# Nanobody variants against a Sphingomonas DUF6894 protein

The target is a DUF6894 domain-containing protein from Sphingomonas.

Target sequence: MQRYFFNVRDGASYLDAVGQEFASLADARAAAVRYAADVMRDETAALLSGEDWRVELVNEHGTIVFSIVVFTFAP

Starting nanobody, numbered sequentially along the chain: EVQLVESGGGLVQPGGSLRLSCAASGFRIRFLLMSWVRQAPGKGLEWIGRITLPGFKDYNPSLKSLVTISRDNSKNTLYLQMNSLRAEDTATYYCARQDGPDSSDYGHRGEGLGYWGQGTTVTVSS

Computed backbone of the complex, before any changes:
């Protein structure tokens, strides 16, 4: 079991100070992907705030080991 | 402005069930850790549990069989379902936004809470 932290950025920072244990990095990545998909579906205001939206998966050493970044453009 | 408003408390008989609500404003509960804590009369704070950003739940082991935390992200509302209530469950119940780390001791996991509601009182009495 390893602990991973889910930090969210959209111009503001929402830091996960506690984290969650997973059996593998693959399981943690899957959780991050599902979370991002839910946010894209349900939280349009967060995606339209004018900044990139991202979730960062951080390990116990403070290293970002996976990220999902959503860019929006109005050319 | 950040606000948390608890509701749903009241008088309930032993063995009964009750569902508490926490309406949040000023932020989206999906983006932060949210916790429930309680304080019985004359006692310190007792951590009940939390829900993480992806929706994983973590409970005080002594309360795990009695409680369920859920949220409705579309209503920006956190819930605490309590079952099989006993007189010792009489307390003021608070929801809180987790802004910092807490201890690994489940009995002291109430640390690091940055914003608190005013609480809703549950009385378990026959």
């Amino acid at each position: 079991m390893q602990r991973y932290f889910f930090n969210v950025r959209d111009g503001a920072s929402y830091l996960d100070a506690v984290g969650q244990e997973f059996a593998s990095l693959a399981d943690a990545r899957a959780a991050a992907v599902r979370y991002a998909a839910d946010v894209m579906r349900d939280e349009t205001a967060a995606l339209l705030s004018g900044e990139d939206w991202r979730v960062e998966l951080v390990n116990e050493h403070g290293t970002i080991v996976f990220s999902i970044v959503v860019f929006t453009f109005a050319p | 402005e950040v606000q948390l408003v608890e509701s749903g408390g009241g008088l309930v008989q032993p063995g009964g069930s009750l569902r508490l609500s926490c309406a949040a404003s000023g932020f989206r509960i999906r983006f932060l850790l949210m916790s429930w804590v309680r304080q019985a009369p004359g006692k310190g704070l007792e951590w009940i549990g939390r829900i993480t950003l992806p929706g994983f739940k973590d409970y005080n082991p002594s309360l795990k069989s009695l409680v369920t935390i859920s949220r409705d992200n579309s209503k920006n509302t956190l819930y605490l379902q309590m079952n099989s209530l006993r007189a010792e469950d009489t307390a003021t119940y608070y929801c809180a936004r987790q802004d910092g780390p807490d201890s690994s001791d489940y009995g002291h996991r109430g640390e690091g809470l940055g914003y608190w509601g005013q609480g809703t009182t549950v009385t378990v009495s026959s």

However plausible they look, all structures and binding effects here are computed, not measured.

## Step 1: L to I at position 53

The binder's L53 lies in CDR2, with uncertain contacts because the starting design cannot be placed reliably on the target. Does changing it to I raise binding?

Prediction: It does, by a large margin, and this variant becomes the current lead. I53 rests against the target's F6, D16 and Y35. Since L and I differ only in where they branch, shape probably matters here.

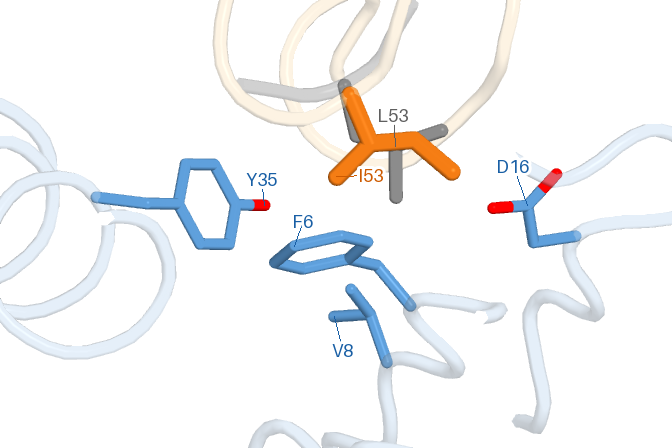
L (gray) to I (orange) at position 53, with target residues F6, V8, D16 and Y35 in blue. Dashes in these pictures mark polar contacts in a single prediction; only those that persist from model to model count as bonds in the text.

## Step 2: F to G at position 31, P to L at position 101

In CDR1, F31 contacts the target's V8, Y14, V39, E43, A46 and W53, while P101 in CDR3 grazes target A17. Are G31 and L101 together harmful or helpful to the complex?

Prediction: Harmful, so the lead stands. G31 only brushes target V8, Y14 and Y35, and L101 skims S13 and L15. The binder shifts, its R30 trading a salt bridge with target D42 for one with D10. Losing the aromatic ring is a likely cost, though the two mutations are not separated.

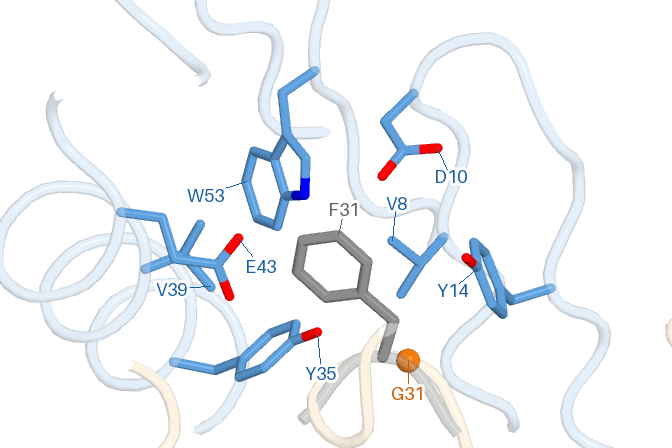
F to G at position 31, with target residues including V8, Y14, V39 and W53.

## Step 3: I to P at position 53

The lead's I53 touches target F6, D16 and Y35. If the binder carried P here, would its binding get stronger?

Prediction: No, it would weaken, and I53 stays. P53 makes only glancing contact with target Y35. The binder moves, bringing its P54 against Y35 and its F56 against F6, but its R30 loses a backbone hydrogen bond to Y35. Proline's compact ring probably cannot fill the space that I occupies.

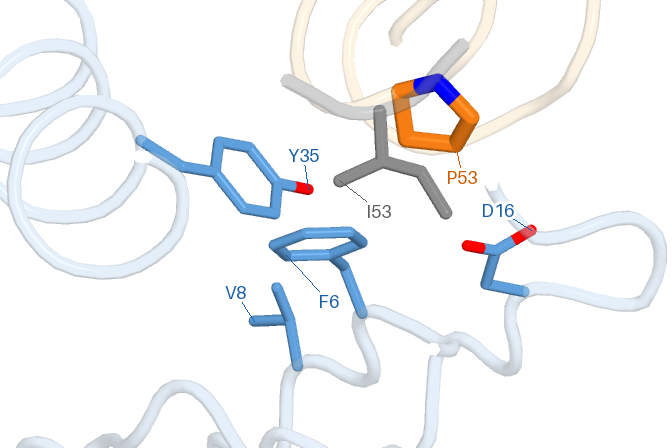
I to P at position 53, beside target F6, V8, D16 and Y35.

## Step 4: R to I at position 30

R30 in CDR1 hydrogen-bonds through its backbone to target Y35, contacts D38 and forms salt bridges with D42 and E43, but also sits near the target's positive R41. Does replacing it with I hurt or help binding?

Prediction: It helps, and I30 joins the lead. It keeps the backbone bond and lies against target Y35, D38, V39 and E43. The binder's framework N73 gains a hydrogen bond to D42, while its F31 loses target V39, A46 and W53. Despite its acidic residues, this largely helical patch seems to prefer nonpolar packing, and relief of repulsion from R41 may contribute.

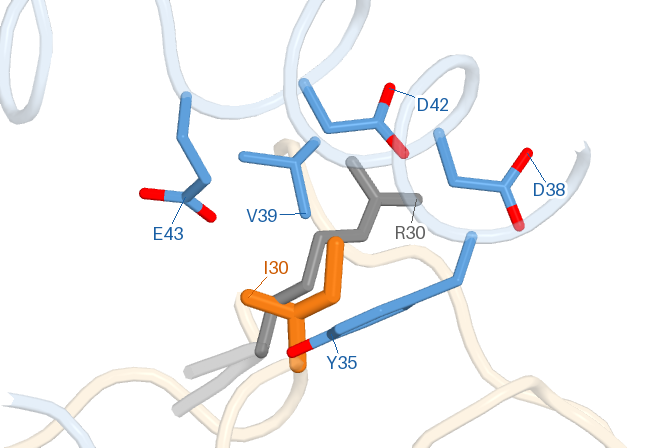
R to I at position 30, with target Y35, D38, V39, D42 and E43.

## Step 5: F to H at position 31, L to T at position 33

In CDR1, F31 now touches target V8 and Y14, and L33 touches V18. Is binding preserved in the variant with H31 and T33?

Prediction: Preserved and improved, so both mutations are carried forward. H31 keeps target V8 and Y14 and adds W53, while T33 still meets V18. The binder's L32 gains Y14, and its R50 reaches V18, close to target R3. Some CDR2 packing against target Q20 and A31 is lost. The smaller side chains may let their neighbours settle closer, but neither can be credited alone.

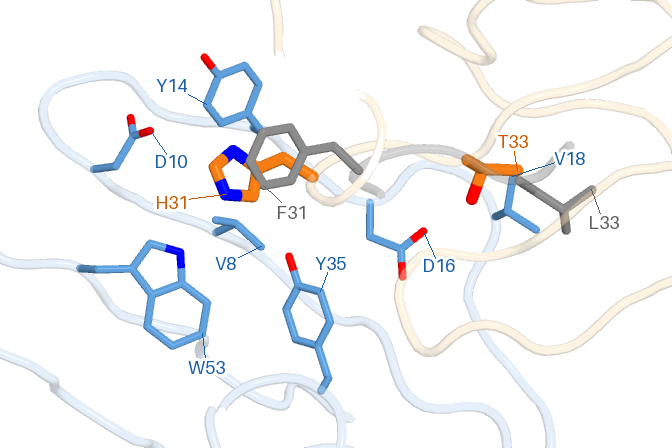
F to H at position 31 and L to T at position 33, with target residues including V8, Y14, V18 and W53.

## Step 6: R to K at position 28, I to L at position 53

R28 in CDR1 forms a salt bridge with target E43, and the binder's I53 contacts F6, D16 and Y35. True or false: with K28 and L53, the binder no longer binds as well as the current lead?

Prediction: True, it binds far less well, and neither mutation is kept. K28 touches target E43 without the salt bridge, L53 retains only Y35, and the binder's T52 loses its hydrogen bond to Q20. Step 1 suggests that L53 bears much of the cost, although K28 may add to it.

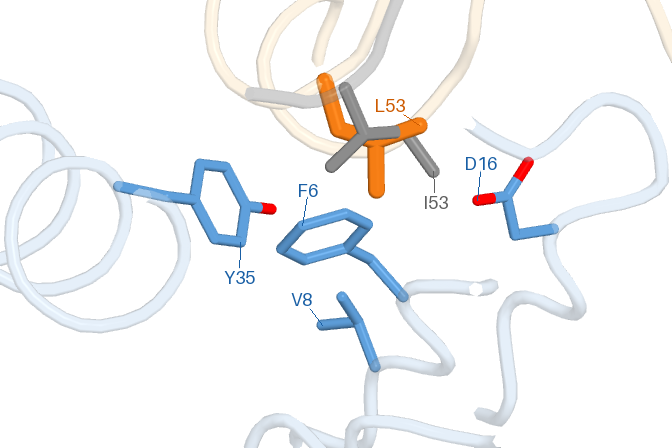
I to L at position 53, among target F6, V8, D16 and Y35.

## Step 7: Q to L at position 98

Q98 in CDR3 leans on V18, in a target loop. Does a mutation to L raise binding?

Prediction: It doesn't; it lowers it, and Q98 remains. L98 has no lasting contact with the target. A nonpolar residue looks a natural partner for V, but the longer reach of Q may be what allows this contact.

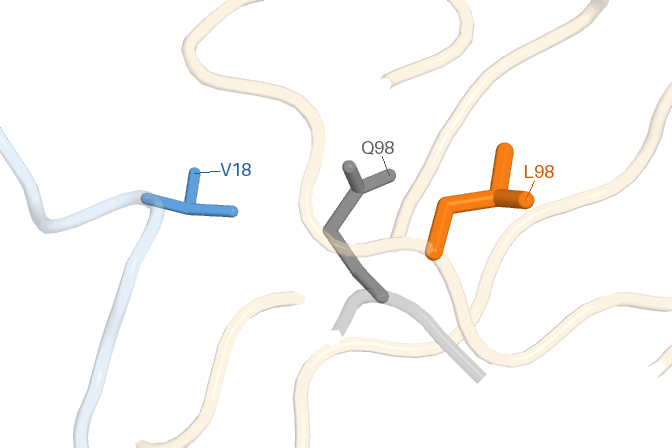
Q to L at position 98, with target V18.

## Step 8: L to Y at position 32

L32 in CDR1 sits against Y14, on a target strand. Is Y at this position harmful or helpful to the complex?

Prediction: Neither; it is roughly neutral, and the lead keeps L32. Y32 only grazes target Y14, the binder's I30 loses its packing against Y35, and its R50 leaves V18. The contacts do not explain why these losses cost so little.

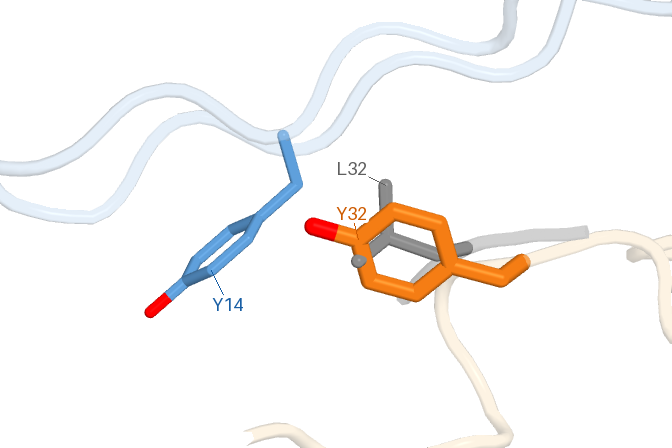
L to Y at position 32, with target Y14.

## Step 9: H to F at position 31, R to S at position 50

The binder's H31 contacts target V8, Y14 and W53, while R50 in CDR2 touches V18 and lies near the like-charged R3. With F31 and S50, would binding get stronger?

Prediction: No, it would weaken instead, leaving the lead unchanged. F31 misses target W53, and S50 makes no stable contact. The binder's L32 and I53 lose Y14 and F6 respectively, although its T52 and F56 gain packing against Q20 and A31. Either mutation could be responsible.

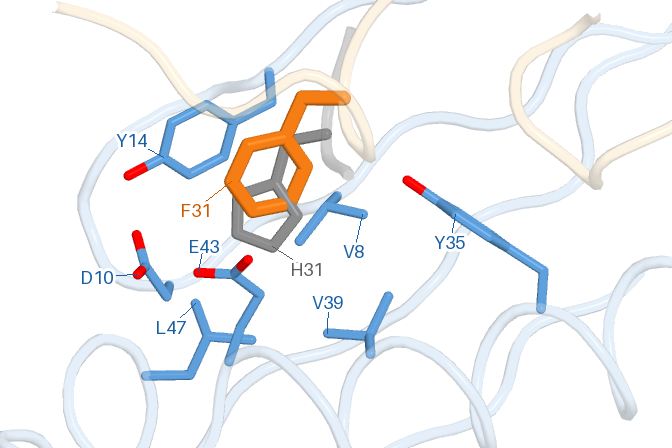
H to F at position 31, with target residues including V8, D10, Y14 and Y35.

## Step 10: T to Q at position 52

T52 in CDR2 hydrogen-bonds to target Q20. Does lengthening it to Q hurt or help binding?

Prediction: It hurts, so T52 is retained. Q52 keeps the bond to target Q20, adds one to the G19 backbone and touches V18. The binder's P54 gains Y35, but its I53 loses D16. The longer side chain may disturb the fit next door, though the contacts give no clear explanation.

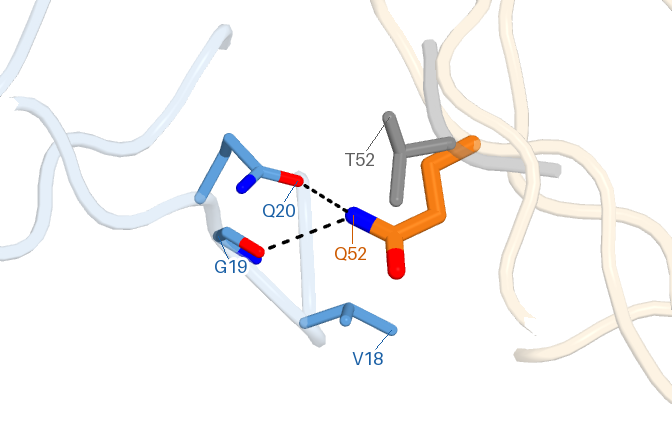
T to Q at position 52, beside target V18, G19 and Q20.

## Step 11: R to T at position 50

The lead's R50 rests on target V18, with its charge close to target R3. Is binding preserved in the T50 variant?

Prediction: No, it is reduced, and R50 stays. T50 has no steady partner, and the binder shifts, with its T52 now lying against target Q20. The long, flexible R apparently suits this site well enough to outweigh the nearby like charge.

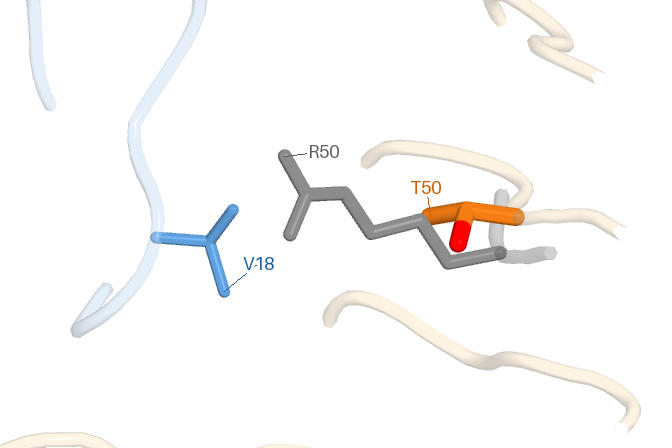
R to T at position 50, with target V18.

## Step 12: P to I at position 54, G to D at position 100

P54 in CDR2 contacts target F6, and G100 in CDR3 just brushes A17. True or false: with I54 and D100, binding falls short of the current lead's?

Prediction: True, and by a wide margin, so both are dropped. I54 reaches target F6, Q20, F22 and Y35, while D100 finds no stable partner. Three binder neighbours lose contacts: T52 its hydrogen bond to Q20, I53 its contact with D16, and F56 its contact with F22. I54 may crowd CDR2, or D100 may strain CDR3; this pair cannot distinguish the two.

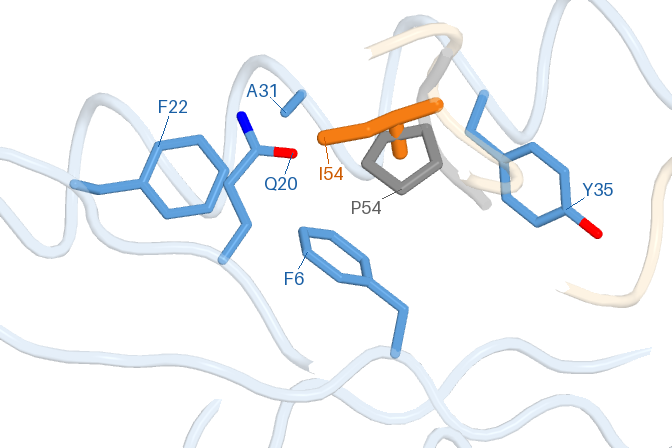
P to I at position 54, among target F6, Q20, F22, A31 and Y35.

## Step 13: R to H at position 28, P to G at position 101

The binder's R28 pairs with the charge of target E43, and its P101 lightly touches A17. Do H28 and G101 together raise binding?

Prediction: They don't; they lower it, and the lead holds. H28 makes a hydrogen bond to target E43 in place of the salt bridge. G101 skims target L15, whose backbone now bonds to that of the binder's G100. The lost charge pair or a floppier CDR3 could account for the decline.

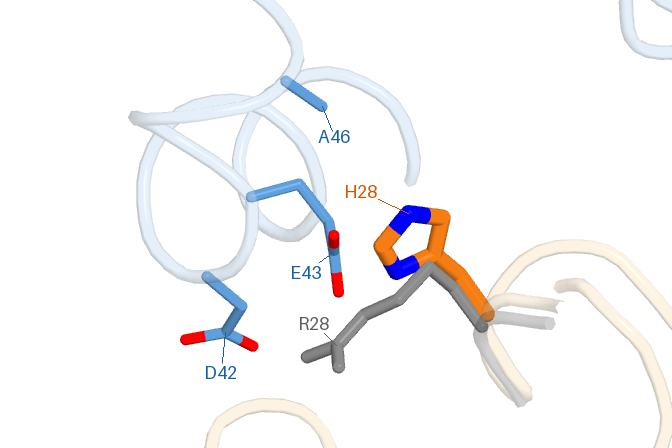
R to H at position 28, near target D42, E43 and A46.

## Step 14: R to Y at position 50

In the current lead, R50 touches target V18 and approaches R3. Is an uncharged, aromatic Y here harmful or helpful to the complex?

Prediction: Very harmful, and it is not adopted. Y50 still contacts target V18, and the binder's P101 gains L15, so the contacts do not explain the drop. Touching V18 is evidently not enough, and a rigid ring may fit poorly where a flexible chain fits well.

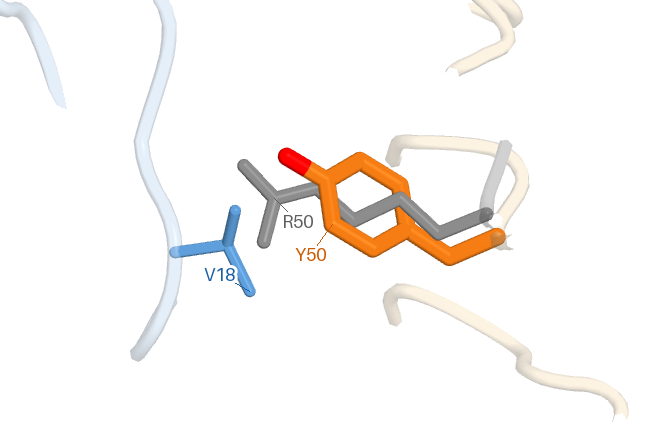
R to Y at position 50, with target V18.

## Step 15: I to D at position 30

The binder's I30 lies along target Y35, D38, V39 and E43, with a backbone hydrogen bond to Y35. If it were D, would binding get stronger?

Prediction: No, it would weaken, and I30 is kept. D30 holds on to target Y35 but loses the other packing and puts a negative charge near E43. The binder's H31 gains D10. Repulsion and reduced nonpolar contact probably both count.

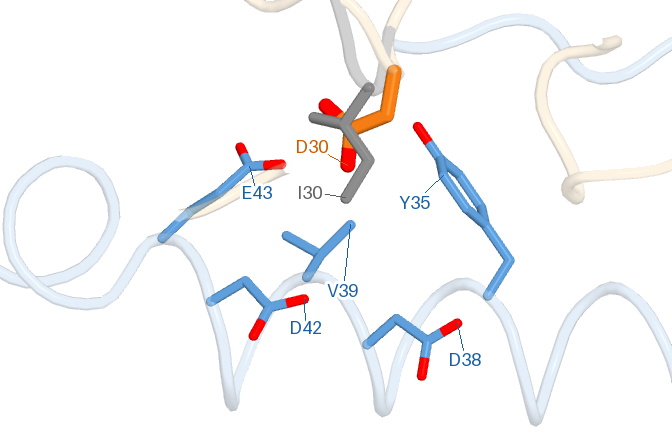
I to D at position 30, with target Y35, D38, V39, D42 and E43.

## Step 16: R to N at position 28

The lead's R28 lies against target E43 and forms a salt bridge with it. Does N here hurt or help binding?

Prediction: It hurts, so R28 remains. N28 still touches E43 but cannot pair with its charge. This single mutation supports the inference that the salt bridge matters, as the weaker variants carrying K28 and H28 also lack it.

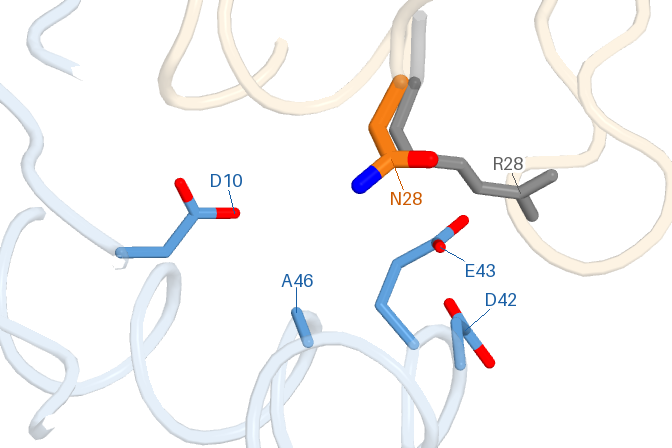
R to N at position 28, near target D10, D42, E43 and A46.

## Step 17: T to R at position 33

T33 in CDR1 sits against target V18. Is binding preserved in the R33 variant?

Prediction: No, it is greatly reduced, and T33 stays. R33 keeps target V18 and adds a salt bridge with D16 and a hydrogen bond to the G19 backbone. However, the binder's R50 loses V18 and no longer approaches R3. Two large positive side chains may be competing for one site, at a cost the new bonds cannot repay.

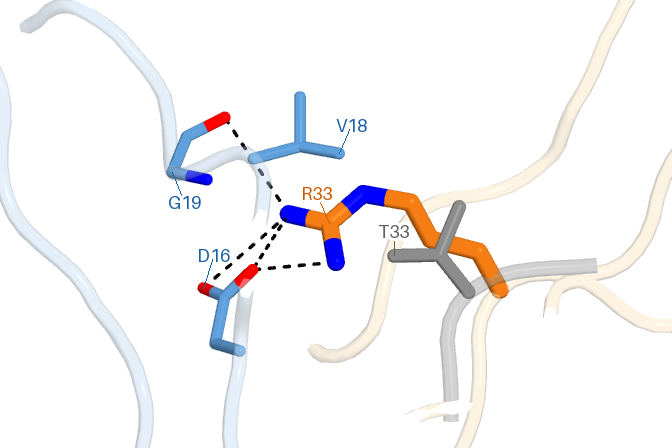
T to R at position 33, beside target D16, V18 and G19.

## Step 18: F to L at position 56, G to A at position 100

F56 in CDR2 contacts target Q20 and F22, and the binder's G100 grazes A17. True or false: with L56 and A100, the binder no longer binds as well as the current lead?

Prediction: True, it binds less well, and neither mutation is kept. L56 retains target Q20 but loses F22, while A100 only brushes A17 and V18. The missing contact between aromatic rings is a plausible cause, though A100 may share the blame.

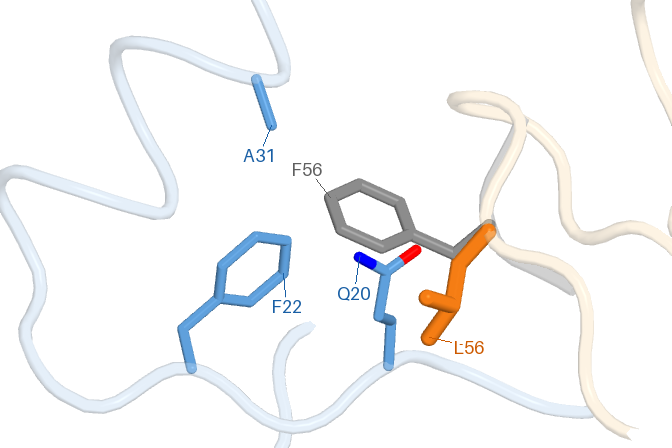
F to L at position 56, with target Q20, F22 and A31.

## What this target wants from a binder

The best design is the lead from step 5, which carries I30, H31, T33 and I53. It is predicted to bind far better than the start, with a confidently modelled interface.

Final sequence: EVQLVESGGGLVQPGGSLRLSCAASGFRIIHLTMSWVRQAPGKGLEWIGRITIPGFKDYNPSLKSLVTISRDNSKNTLYLQMNSLRAEDTATYYCARQDGPDSSDYGHRGEGLGYWGQGTTVTVSS

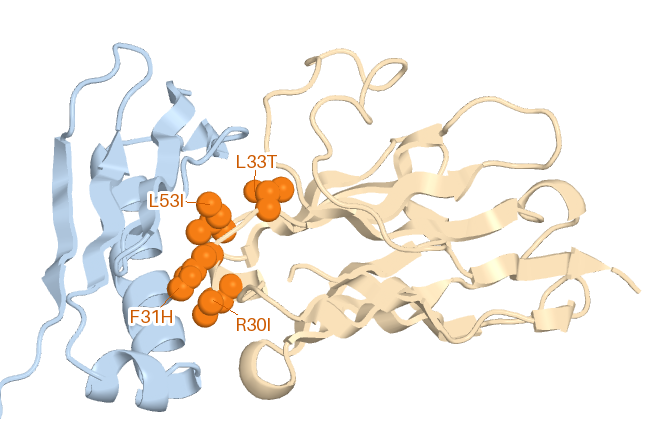
The whole final complex, with the target pale blue, the binder pale orange and side chains that differ from the start as orange spheres.

The predictions favor an interface carried by CDR1 and CDR2. The clearest preferences are for I at position 53, against target F6, D16 and Y35, and I at position 30, along the helix bearing Y35, D38 and V39. They also favor R28 for its salt bridge to target E43 and, as a pair, H31 against V8, Y14 and W53 with a small T33 at V18.

Around target V18, the long, flexible R50 and Q98 fare best, with a short T52 hydrogen-bonding to Q20. The binder's P54 and F56 cover target F6 and F22, though support for them comes only from paired mutations. Position 32 accepts L or Y.

The predictions disfavor L or P at position 53, R or D at 30, loss of the salt bridge at 28, and short or aromatic replacements at 50. They also disfavor Q at 52 and R at 33, longer side chains that gain contacts of their own while their neighbours lose some.